Engineer: The target is a HEPN domain-containing protein from Actinomycetes.

Target sequence: MARWPRGEATIERLLAAGDLDAIDRSASDGGPLLAQAQRRLKIAEAALDIDTDGAYTNAYDAARLAATALLTQQGLRPTTRGGHRAVEEALLAQFGQGFAKFGVMRRRRHELDYPAATYTESSREEAEGAVGVARLFLDASKKILAELGFFDS

Starting minibinder: MKKNKLTEEERRELRDYKDFREKLSPIVKEFRKKSGGNDIALELVLEVKENKRERYEELLKKAR

Predicted starting complex, target first:
């Protein structure tokens, strides 16, 4: 199966910069990361009645793990240097502007983890929204994972 | 005159496209209904569907 064609220049740049690593084809299976994302989503759902900030944070982590699975399926892995930003940038280039929402969620999650003086905790509705986004994205990722080809250079 | 211009893998892709399309269409409809402002999930499924359609057309041209 041919490598994913949209965003190739961005992926190549991220690899050259050391923000992504190429991994061996034998390790290019996103399935285990989707399973991990599913477990994180269950934690987020359970937290809704206990700790809305915790629900939001775990929902973001589930979505990030699913996003990482999409890259791992292609033989791509974020490095410590690239972090969450490399994942966002890669998927925005490959799949479109909807992935800008990852940046929004990442910044809100940061506020919840590192409260400033103007910090406002997440509402139930906000946390439920994040859980819903993560659930739908994980579901979509599971359904299309097999369609992503290894990113040969 | 006309020879098989496709690799075996490419021929498999061409044969499999109908089943892929039938698989993807209800998934797209599902996510259009579920996505009350969730652009990530719907956009992912739509981009995959469009990419596969473009690949199919490319392979048809290559095969003549």
């Amino acid at each position: 199966m041919a490598r994913w064609p949209r965003g190739e220049a961005t992926i190549e740049r991220l690899l050259a910069a050391g923000d992504l690593d190429a991994i061996d084809r034998s390790a290019s299976d996103g399935g285990p990361l989707l399973a991990q994302a599913q477990r994180r989503l269950k934690i987020a759902e359970a937290a809704l009645d206990i700790d809305t900030d915790g629900a939001y944070t775990n929902a973001y982590d589930a979505a990030r793990l699913a996003a990482t699975a999409l890259l791992t399926q292609q033989g791509l892995r974020p490095t410590t240097r690239g972090g969450h930003r490399a994942v966002e940038e890669a998927l925005l280039a490959q799949f479109g502007q909807g992935f800008a929402k990852f940046g929004v969620m990442r910044r809100r999650r940061h506020e919840l983890d590192y409260p400033a003086a103007t910090y406002t905790e997440s509402s139930r509705e906000e946390a439920e929204g994040a859980v819903g986004v993560a659930r739908l994205f994980l579901d979509a990722s599971k359904k299309i994972l097999a369609e992503l080809g290894f990113f040969d250079s | 005159m006309k020879k098989n211009k496709l690799t075996e893998e490419e021929r498999r892709e061409l044969r499999d496209y109908k089943d892929f399309r039938e698989k993807l269409s209800p998934i797209v409809k599902e996510f259009r209904k579920k996505s009350g402002g969730n652009d990530i999930a719907l956009e992912l499924v739509l981009e995959v569907k469009e990419n596969k359609r473009e690949r199919y057309e490319e392979l048809l041209k290559k095969a003549r």

Analyst: Every structure and binding outcome here comes from prediction, not measurement.

Engineer: Do Ile40→Gln and Glu43→Gln, in the binder's second helix, make it a better binder?

Analyst: No, a far worse one by prediction. Ile40 rests against the target's Phe99, Lys101, Phe102, Val133 and Phe137, while Glu43 hydrogen-bonds to its Gly98 backbone. The variant has no reliable placement. A polar amide may suit that oily patch poorly, but neither edit is tested alone.

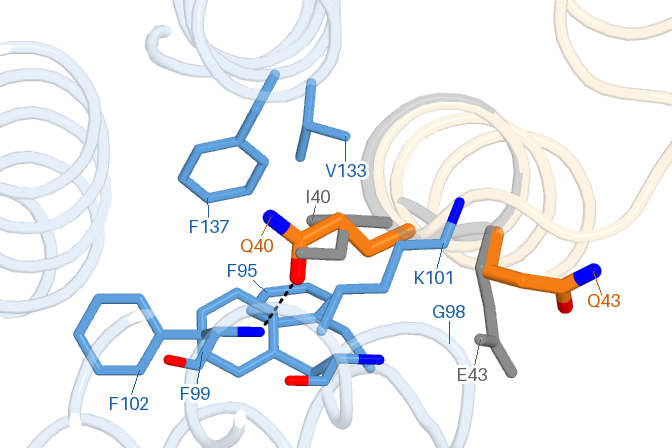
Ile40→Gln and Glu43→Gln near the target's Gly98, Phe99, Phe102 and Phe137, with old side chains gray, new ones orange and target residues blue. In every panel, a dashed line is a polar contact in that particular model; the discussion ignores those that don't recur across predictions.

Engineer: What verdict would you give Ala41→Ile, in the same helix?

Analyst: Unfavourable; predicted binding falls sharply. Ala41 touches the target's Leu136, and with isoleucine the complex becomes uncertain. A branched side chain probably needs more room than this spot offers.

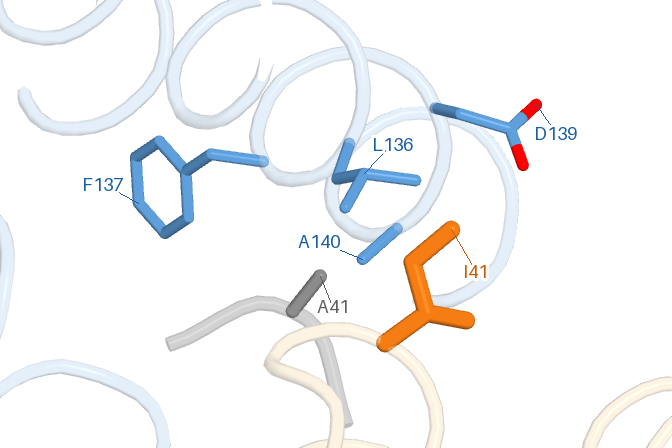
Ala41→Ile beside the target's Leu136, Phe137 and Ala140.

Engineer: Does Ile27→Gln, in the first helix, bind less well than the best design so far?

Analyst: Yes, much less well in the model. Ile27 leans on the target's Lys143, and glutamine yields no dependable arrangement. Lysine has a long hydrocarbon stem, which may prefer a nonpolar neighbour.

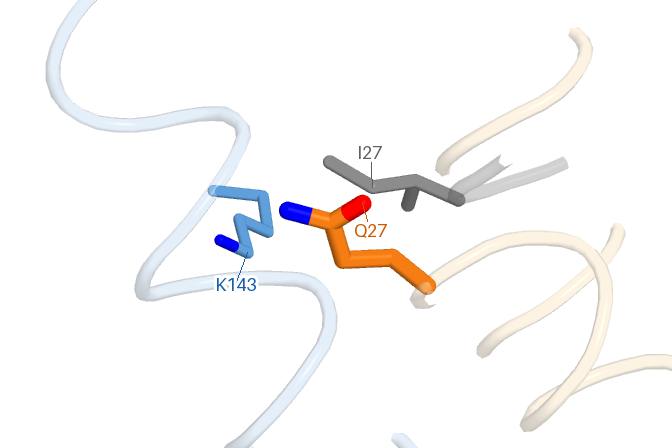
Ile27→Gln beside the target's Lys143.

Engineer: True or false: Ile40→Met with Glu43→Ser would cost some binding.

Analyst: False; predicted binding rises, and both edits carry forward. Met40 keeps the target's Phe99, Phe102 and Phe137, giving up Lys101 and Val133. Ser43 retains the bond to the target's Gly98 backbone, adds one to the Phe95 backbone and touches Phe99. The binder's Leu44 also reaches the target's Ser141. Flexible methionine and compact serine may let the helix settle better, though their contributions can't be separated.

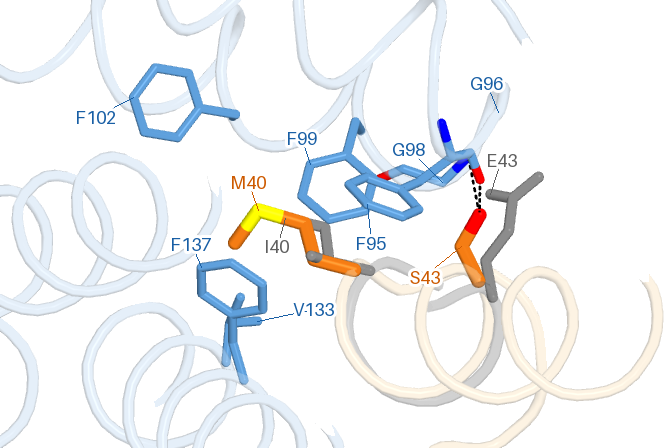
Ile40→Met and Glu43→Ser among the target's Phe95, Gly98, Phe99, Phe102 and Phe137.

Engineer: Would Lys34→Phe, in the first helix, mature affinity?

Analyst: No, it erodes predicted affinity. Lys34 lies against the target's Leu136 and forms a salt bridge with Asp139, whereas phenylalanine finds no lasting partner. The binder's Glu30 also loses its salt bridge to the target's Lys143. Polar pairing seems useful along this edge.

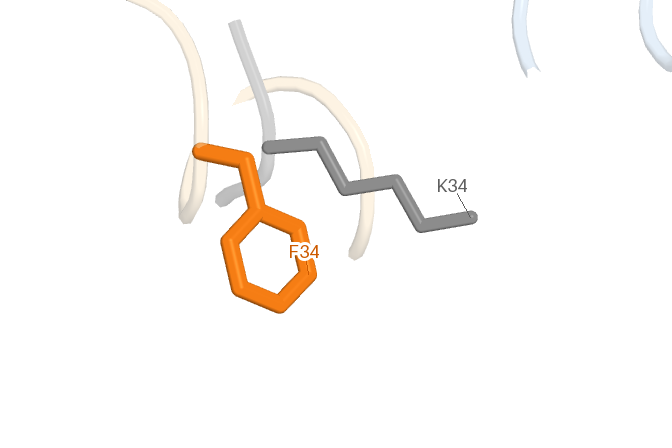
Lys34→Phe with the old binder laid onto the new pose and no target residue near enough to draw.

Engineer: Do Glu30→Ile and Ala41→Val, one in each helix, leave binding unchanged?

Analyst: No, computed binding drops steeply, and no convincing complex emerges. Isoleucine removes a charge close to the target's like-charged Asp139, but also sacrifices the salt bridge to Lys143. Valine again puts a branch beside the target's Leu136. Either could be responsible.

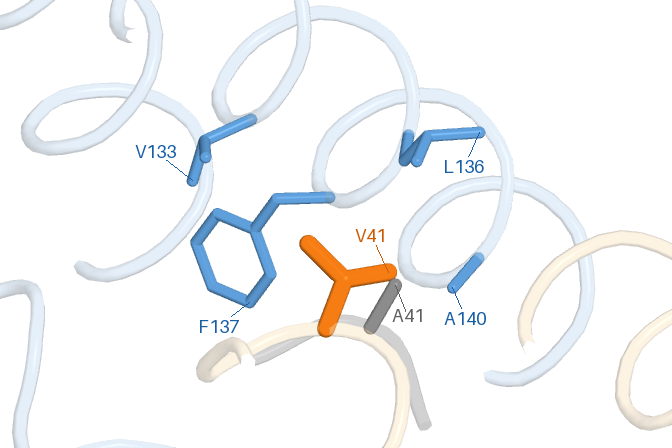
Ala41→Val near the target's Val133, Leu136, Phe137 and Ala140.

Engineer: Does pairing Phe31→Tyr, in the first helix, with Ala41→Ile improve the binder?

Analyst: No, it is predicted to be far worse. Phe31 covers the target's Leu136, Asp139, Ala140 and Lys143; tyrosine keeps only Leu136. Ile41 adds the target's Val133 and Phe137, but the binder's Glu30 loses its salt bridge. Extra bulk may shift the fit, and Ala41→Ile already fares badly alone, so tyrosine's share is unclear.

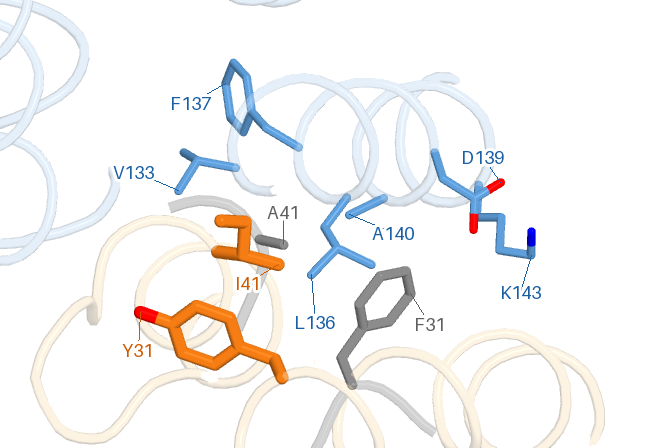
Phe31→Tyr and Ala41→Ile around the target's Val133, Leu136, Phe137, Asp139 and Lys143.

Engineer: What is your verdict on Glu47→Asn, in the second helix?

Analyst: Favourable; modelled binding goes up, and the edit stays. Glu47 touches the target's Trp4, Arg6 and Phe95, forming a salt bridge with Arg6. Asn47 gives up that bridge and Trp4, but hydrogen-bonds to Arg6 and the Phe95 backbone. The binder's Glu50 now meets that arginine too. Asparagine can both donate and accept hydrogen bonds, which may matter more here than charge.

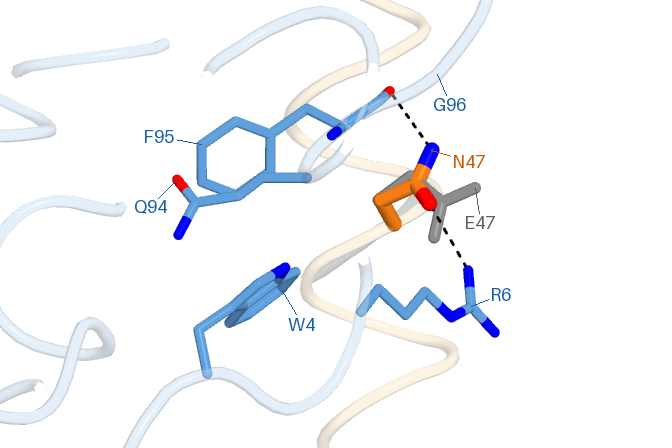
Glu47→Asn beside the target's Trp4, Arg6 and Phe95.

Engineer: With Arg12→Lys and Phe20→His, both in the first helix, is binding weaker than for the best design so far?

Analyst: No, it is predicted to be stronger, so both are kept. Position 12 has no persistent target contact either way. His20 lies against the target's Glu147, as phenylalanine does, and adds a hydrogen bond to it. The binder's Leu24 also reaches that glutamate. A polar ring plausibly suits an acidic neighbour, though this round doesn't isolate it.

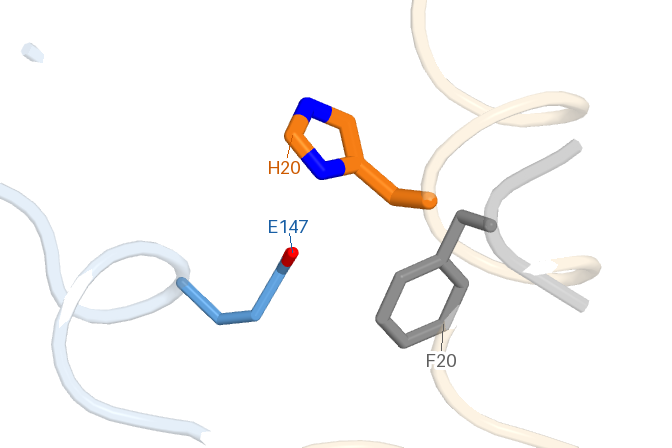
Phe20→His beside the target's Glu147.

Engineer: True or false: Ile27→His with Arg55→Phe, in the second helix, would cost binding.

Analyst: True, much of the predicted binding is lost. Ile27 now touches the target's Lys143 and Ile144, and histidine keeps only Lys143. Arg55 merely grazes the target's Ala2 and Arg3, and phenylalanine makes no regular contact. The binder's Lys52 also loses its hydrogen bond to the target's Glu147 backbone. The result fits a nonpolar preference at 27, although Phe55 may contribute.

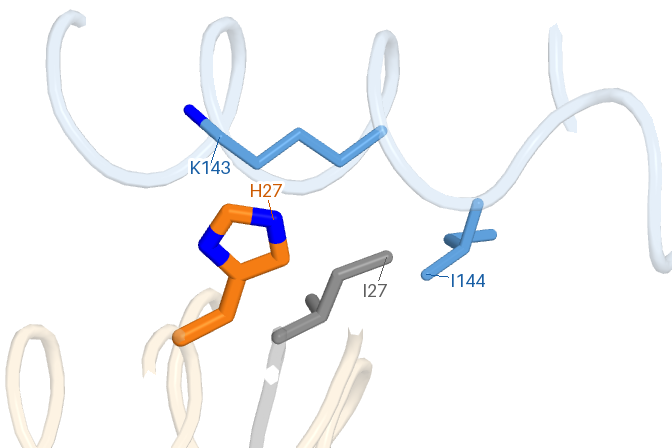
Ile27→His near the target's Lys143 and Ile144.

Engineer: Would Lys49→Gln, in the second helix, count as affinity maturation?

Analyst: No, predicted affinity stays about flat. Neither side chain holds on to the target, which probably explains the tolerance. Lys49 remains.

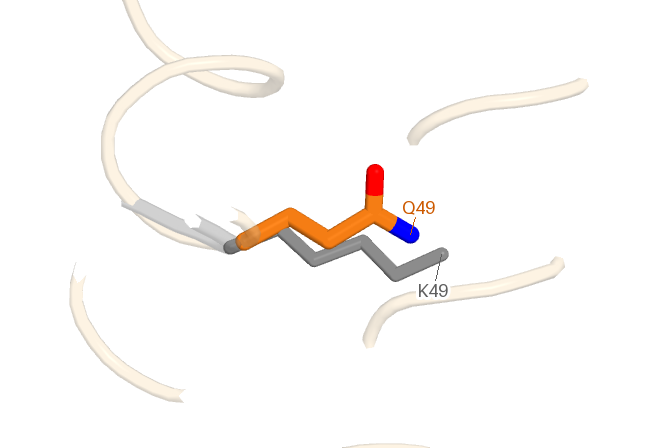
Lys49→Gln, with no target residue near enough to draw.

Engineer: Do Asp39→Met, in the loop between the helices, and Glu50→Leu, in the second helix, leave binding unchanged?

Analyst: No, modelled binding goes far down. Asp39 only brushes the target's Gly98 and Leu136, Glu50 touches its Arg6, and the variant cannot be placed with confidence. Those modest contacts don't explain so large a loss. An aspartate just before a helix often stabilises its start, so the binder's own shape might suffer.

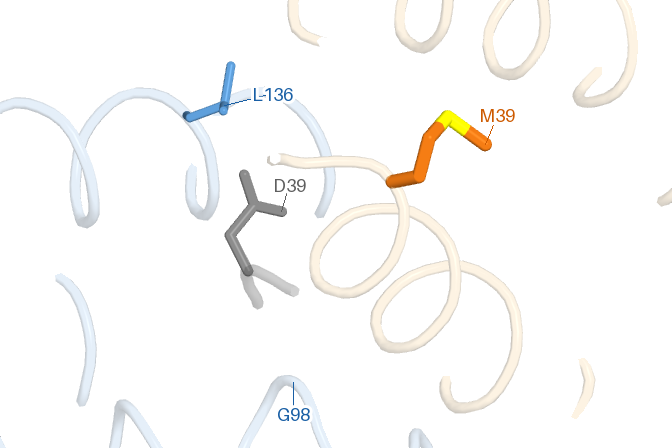
Asp39→Met near the target's Gly98 and Leu136, with the variant laid onto the earlier design's pose.

Engineer: Does Glu54→Ser, in the second helix, make a better binder?

Analyst: No, it's much the same by prediction. Glu54 forms a salt bridge with the target's Arg6, while serine has no stable target contact. That bridge appears dispensable, perhaps because other binder residues also engage the arginine. The edit isn't adopted.

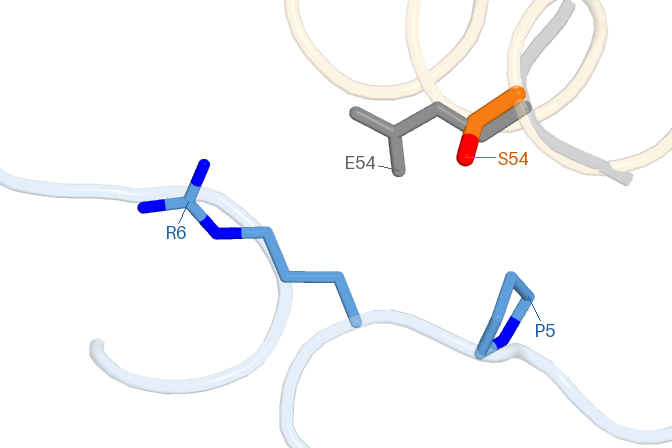
Glu54→Ser near the target's Pro5 and Arg6.

Engineer: How would you judge Leu44→Trp with Glu54→Thr, in that same helix?

Analyst: Unfavourable; computed binding falls a long way. Leu44 nestles among the target's Leu70, Phe95, Phe99, Phe137, Ala140, Ser141 and Ile144. Tryptophan adds Leu91 and drops Ala140, while Thr54 trades the target's Arg6 for Pro5. The binder's Ser43 loses its bond to the target's Gly98, and Lys52 its salt bridge to Glu147. Since serine is tolerated at 54, I suspect the large ring displaces the helix, but that isn't isolated.

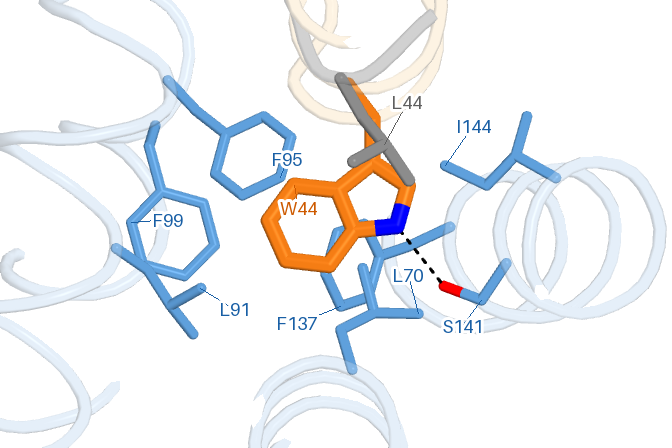
Leu44→Trp among the target's Leu70, Leu91, Phe95, Phe99, Phe137 and Ile144.

Engineer: Does the variant with Leu24→Arg and Lys34→Tyr, in the first helix, bind less well than the best design so far?

Analyst: Yes, far less well in the prediction. Leu24 touches the target's Glu147, but arginine fails to engage it despite the opposite charge. Tyr34 keeps the target's Leu136, adds Ala140 and replaces the Asp139 salt bridge with a hydrogen bond. Meanwhile the binder's His20 loses the target's Glu147, and Ile27 loses Lys143. The helix seems to shift, and either edit could cause that.

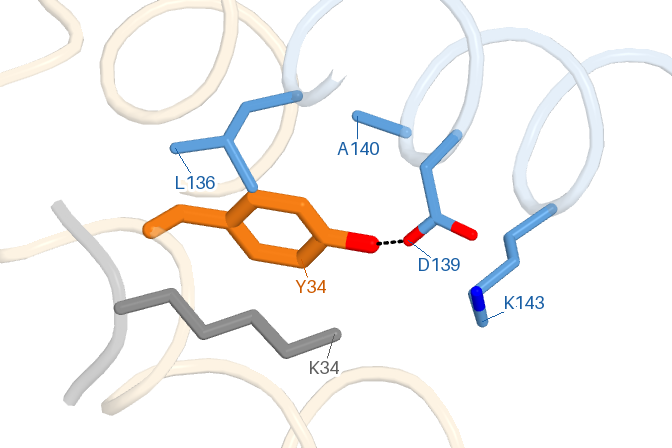
Lys34→Tyr beside the target's Leu136, Asp139, Ala140 and Lys143.

Engineer: True or false: Glu58→Gln, late in the second helix, would cost binding.

Analyst: False; predicted binding is retained at about the same level. Glu58 skims the target's Pro5 and glutamine rests against it, a peripheral contact that apparently adds little. Glu58 stays.

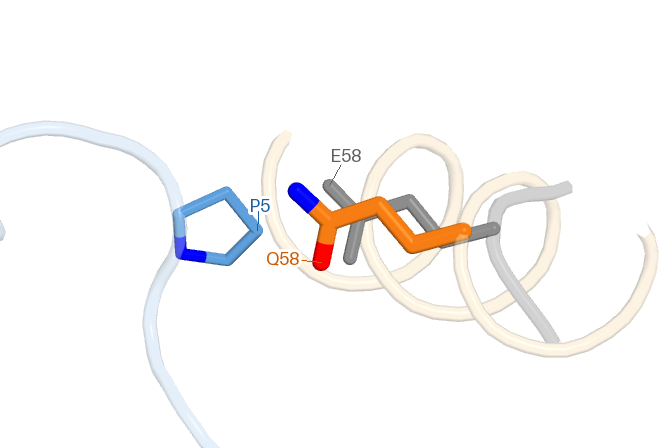
Glu58→Gln beside the target's Pro5.

Engineer: Would Phe31→Asn be an affinity-maturing edit?

Analyst: No, it lowers expected affinity. Where Phe31 spreads across the target's helix, asparagine only grazes Leu136 and Ala140. The binder's Lys34 also loses its salt bridge to the target's Asp139. A broad nonpolar ring probably covers this surface best and steadies its neighbours.

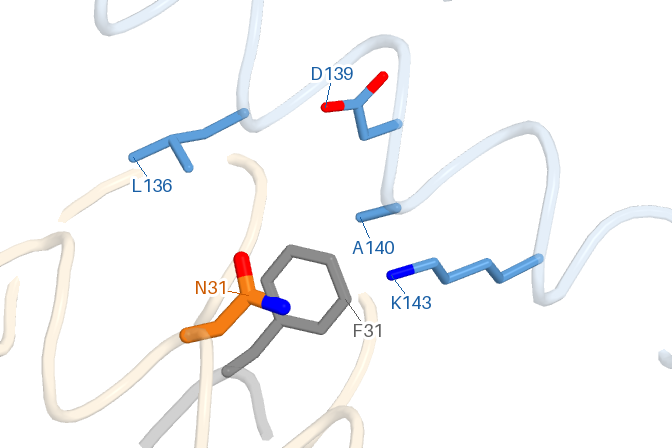
Phe31→Asn near the target's Leu136, Asp139, Ala140 and Lys143.

Engineer: Which design comes out best overall?

Analyst: The one carrying Arg12→Lys, Phe20→His, Ile40→Met, Glu43→Ser and Glu47→Asn. It is predicted to bind far better than the start, with a confidently modelled interface.

Final sequence: MKKNKLTEEERKELRDYKDHREKLSPIVKEFRKKSGGNDMALSLVLNVKENKRERYEELLKKAR

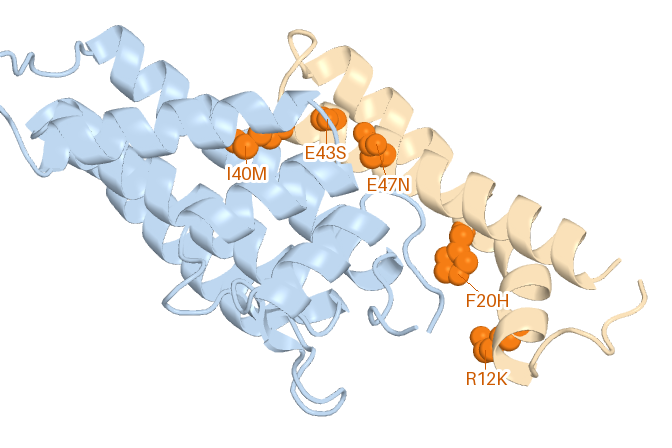
The whole final complex, with the target pale blue, the binder pale orange and side chains that differ from the start as orange spheres.

Engineer: What does this target want from a binder?

Analyst: The predictions favour a closely fitted nonpolar core. The binder's Met40 and Leu44 meet the target's phenylalanine cluster, small Ala41 sits against Leu136, and the binder's Ile27 and Phe31 cover the target's helix from Leu136 to Ile144.

Around that core, they favour well-placed polar groups: short hydrogen-bonding side chains at binder positions 43 and 47 for the target's Phe95 and Gly98 backbone and Arg6, histidine at 20 for its Glu147, and lysine at 34 for its Asp139. The preferences at 20, 40 and 43 rest on paired edits. Binder positions 49, 54 and 58 tolerate the single polar edits tried.

The predictions argue against branching at 41, polar replacements at 27 or 31, phenylalanine at 34 and, less certainly, tryptophan at 44. A new contact seems of little use when it unsettles the rest of the interface.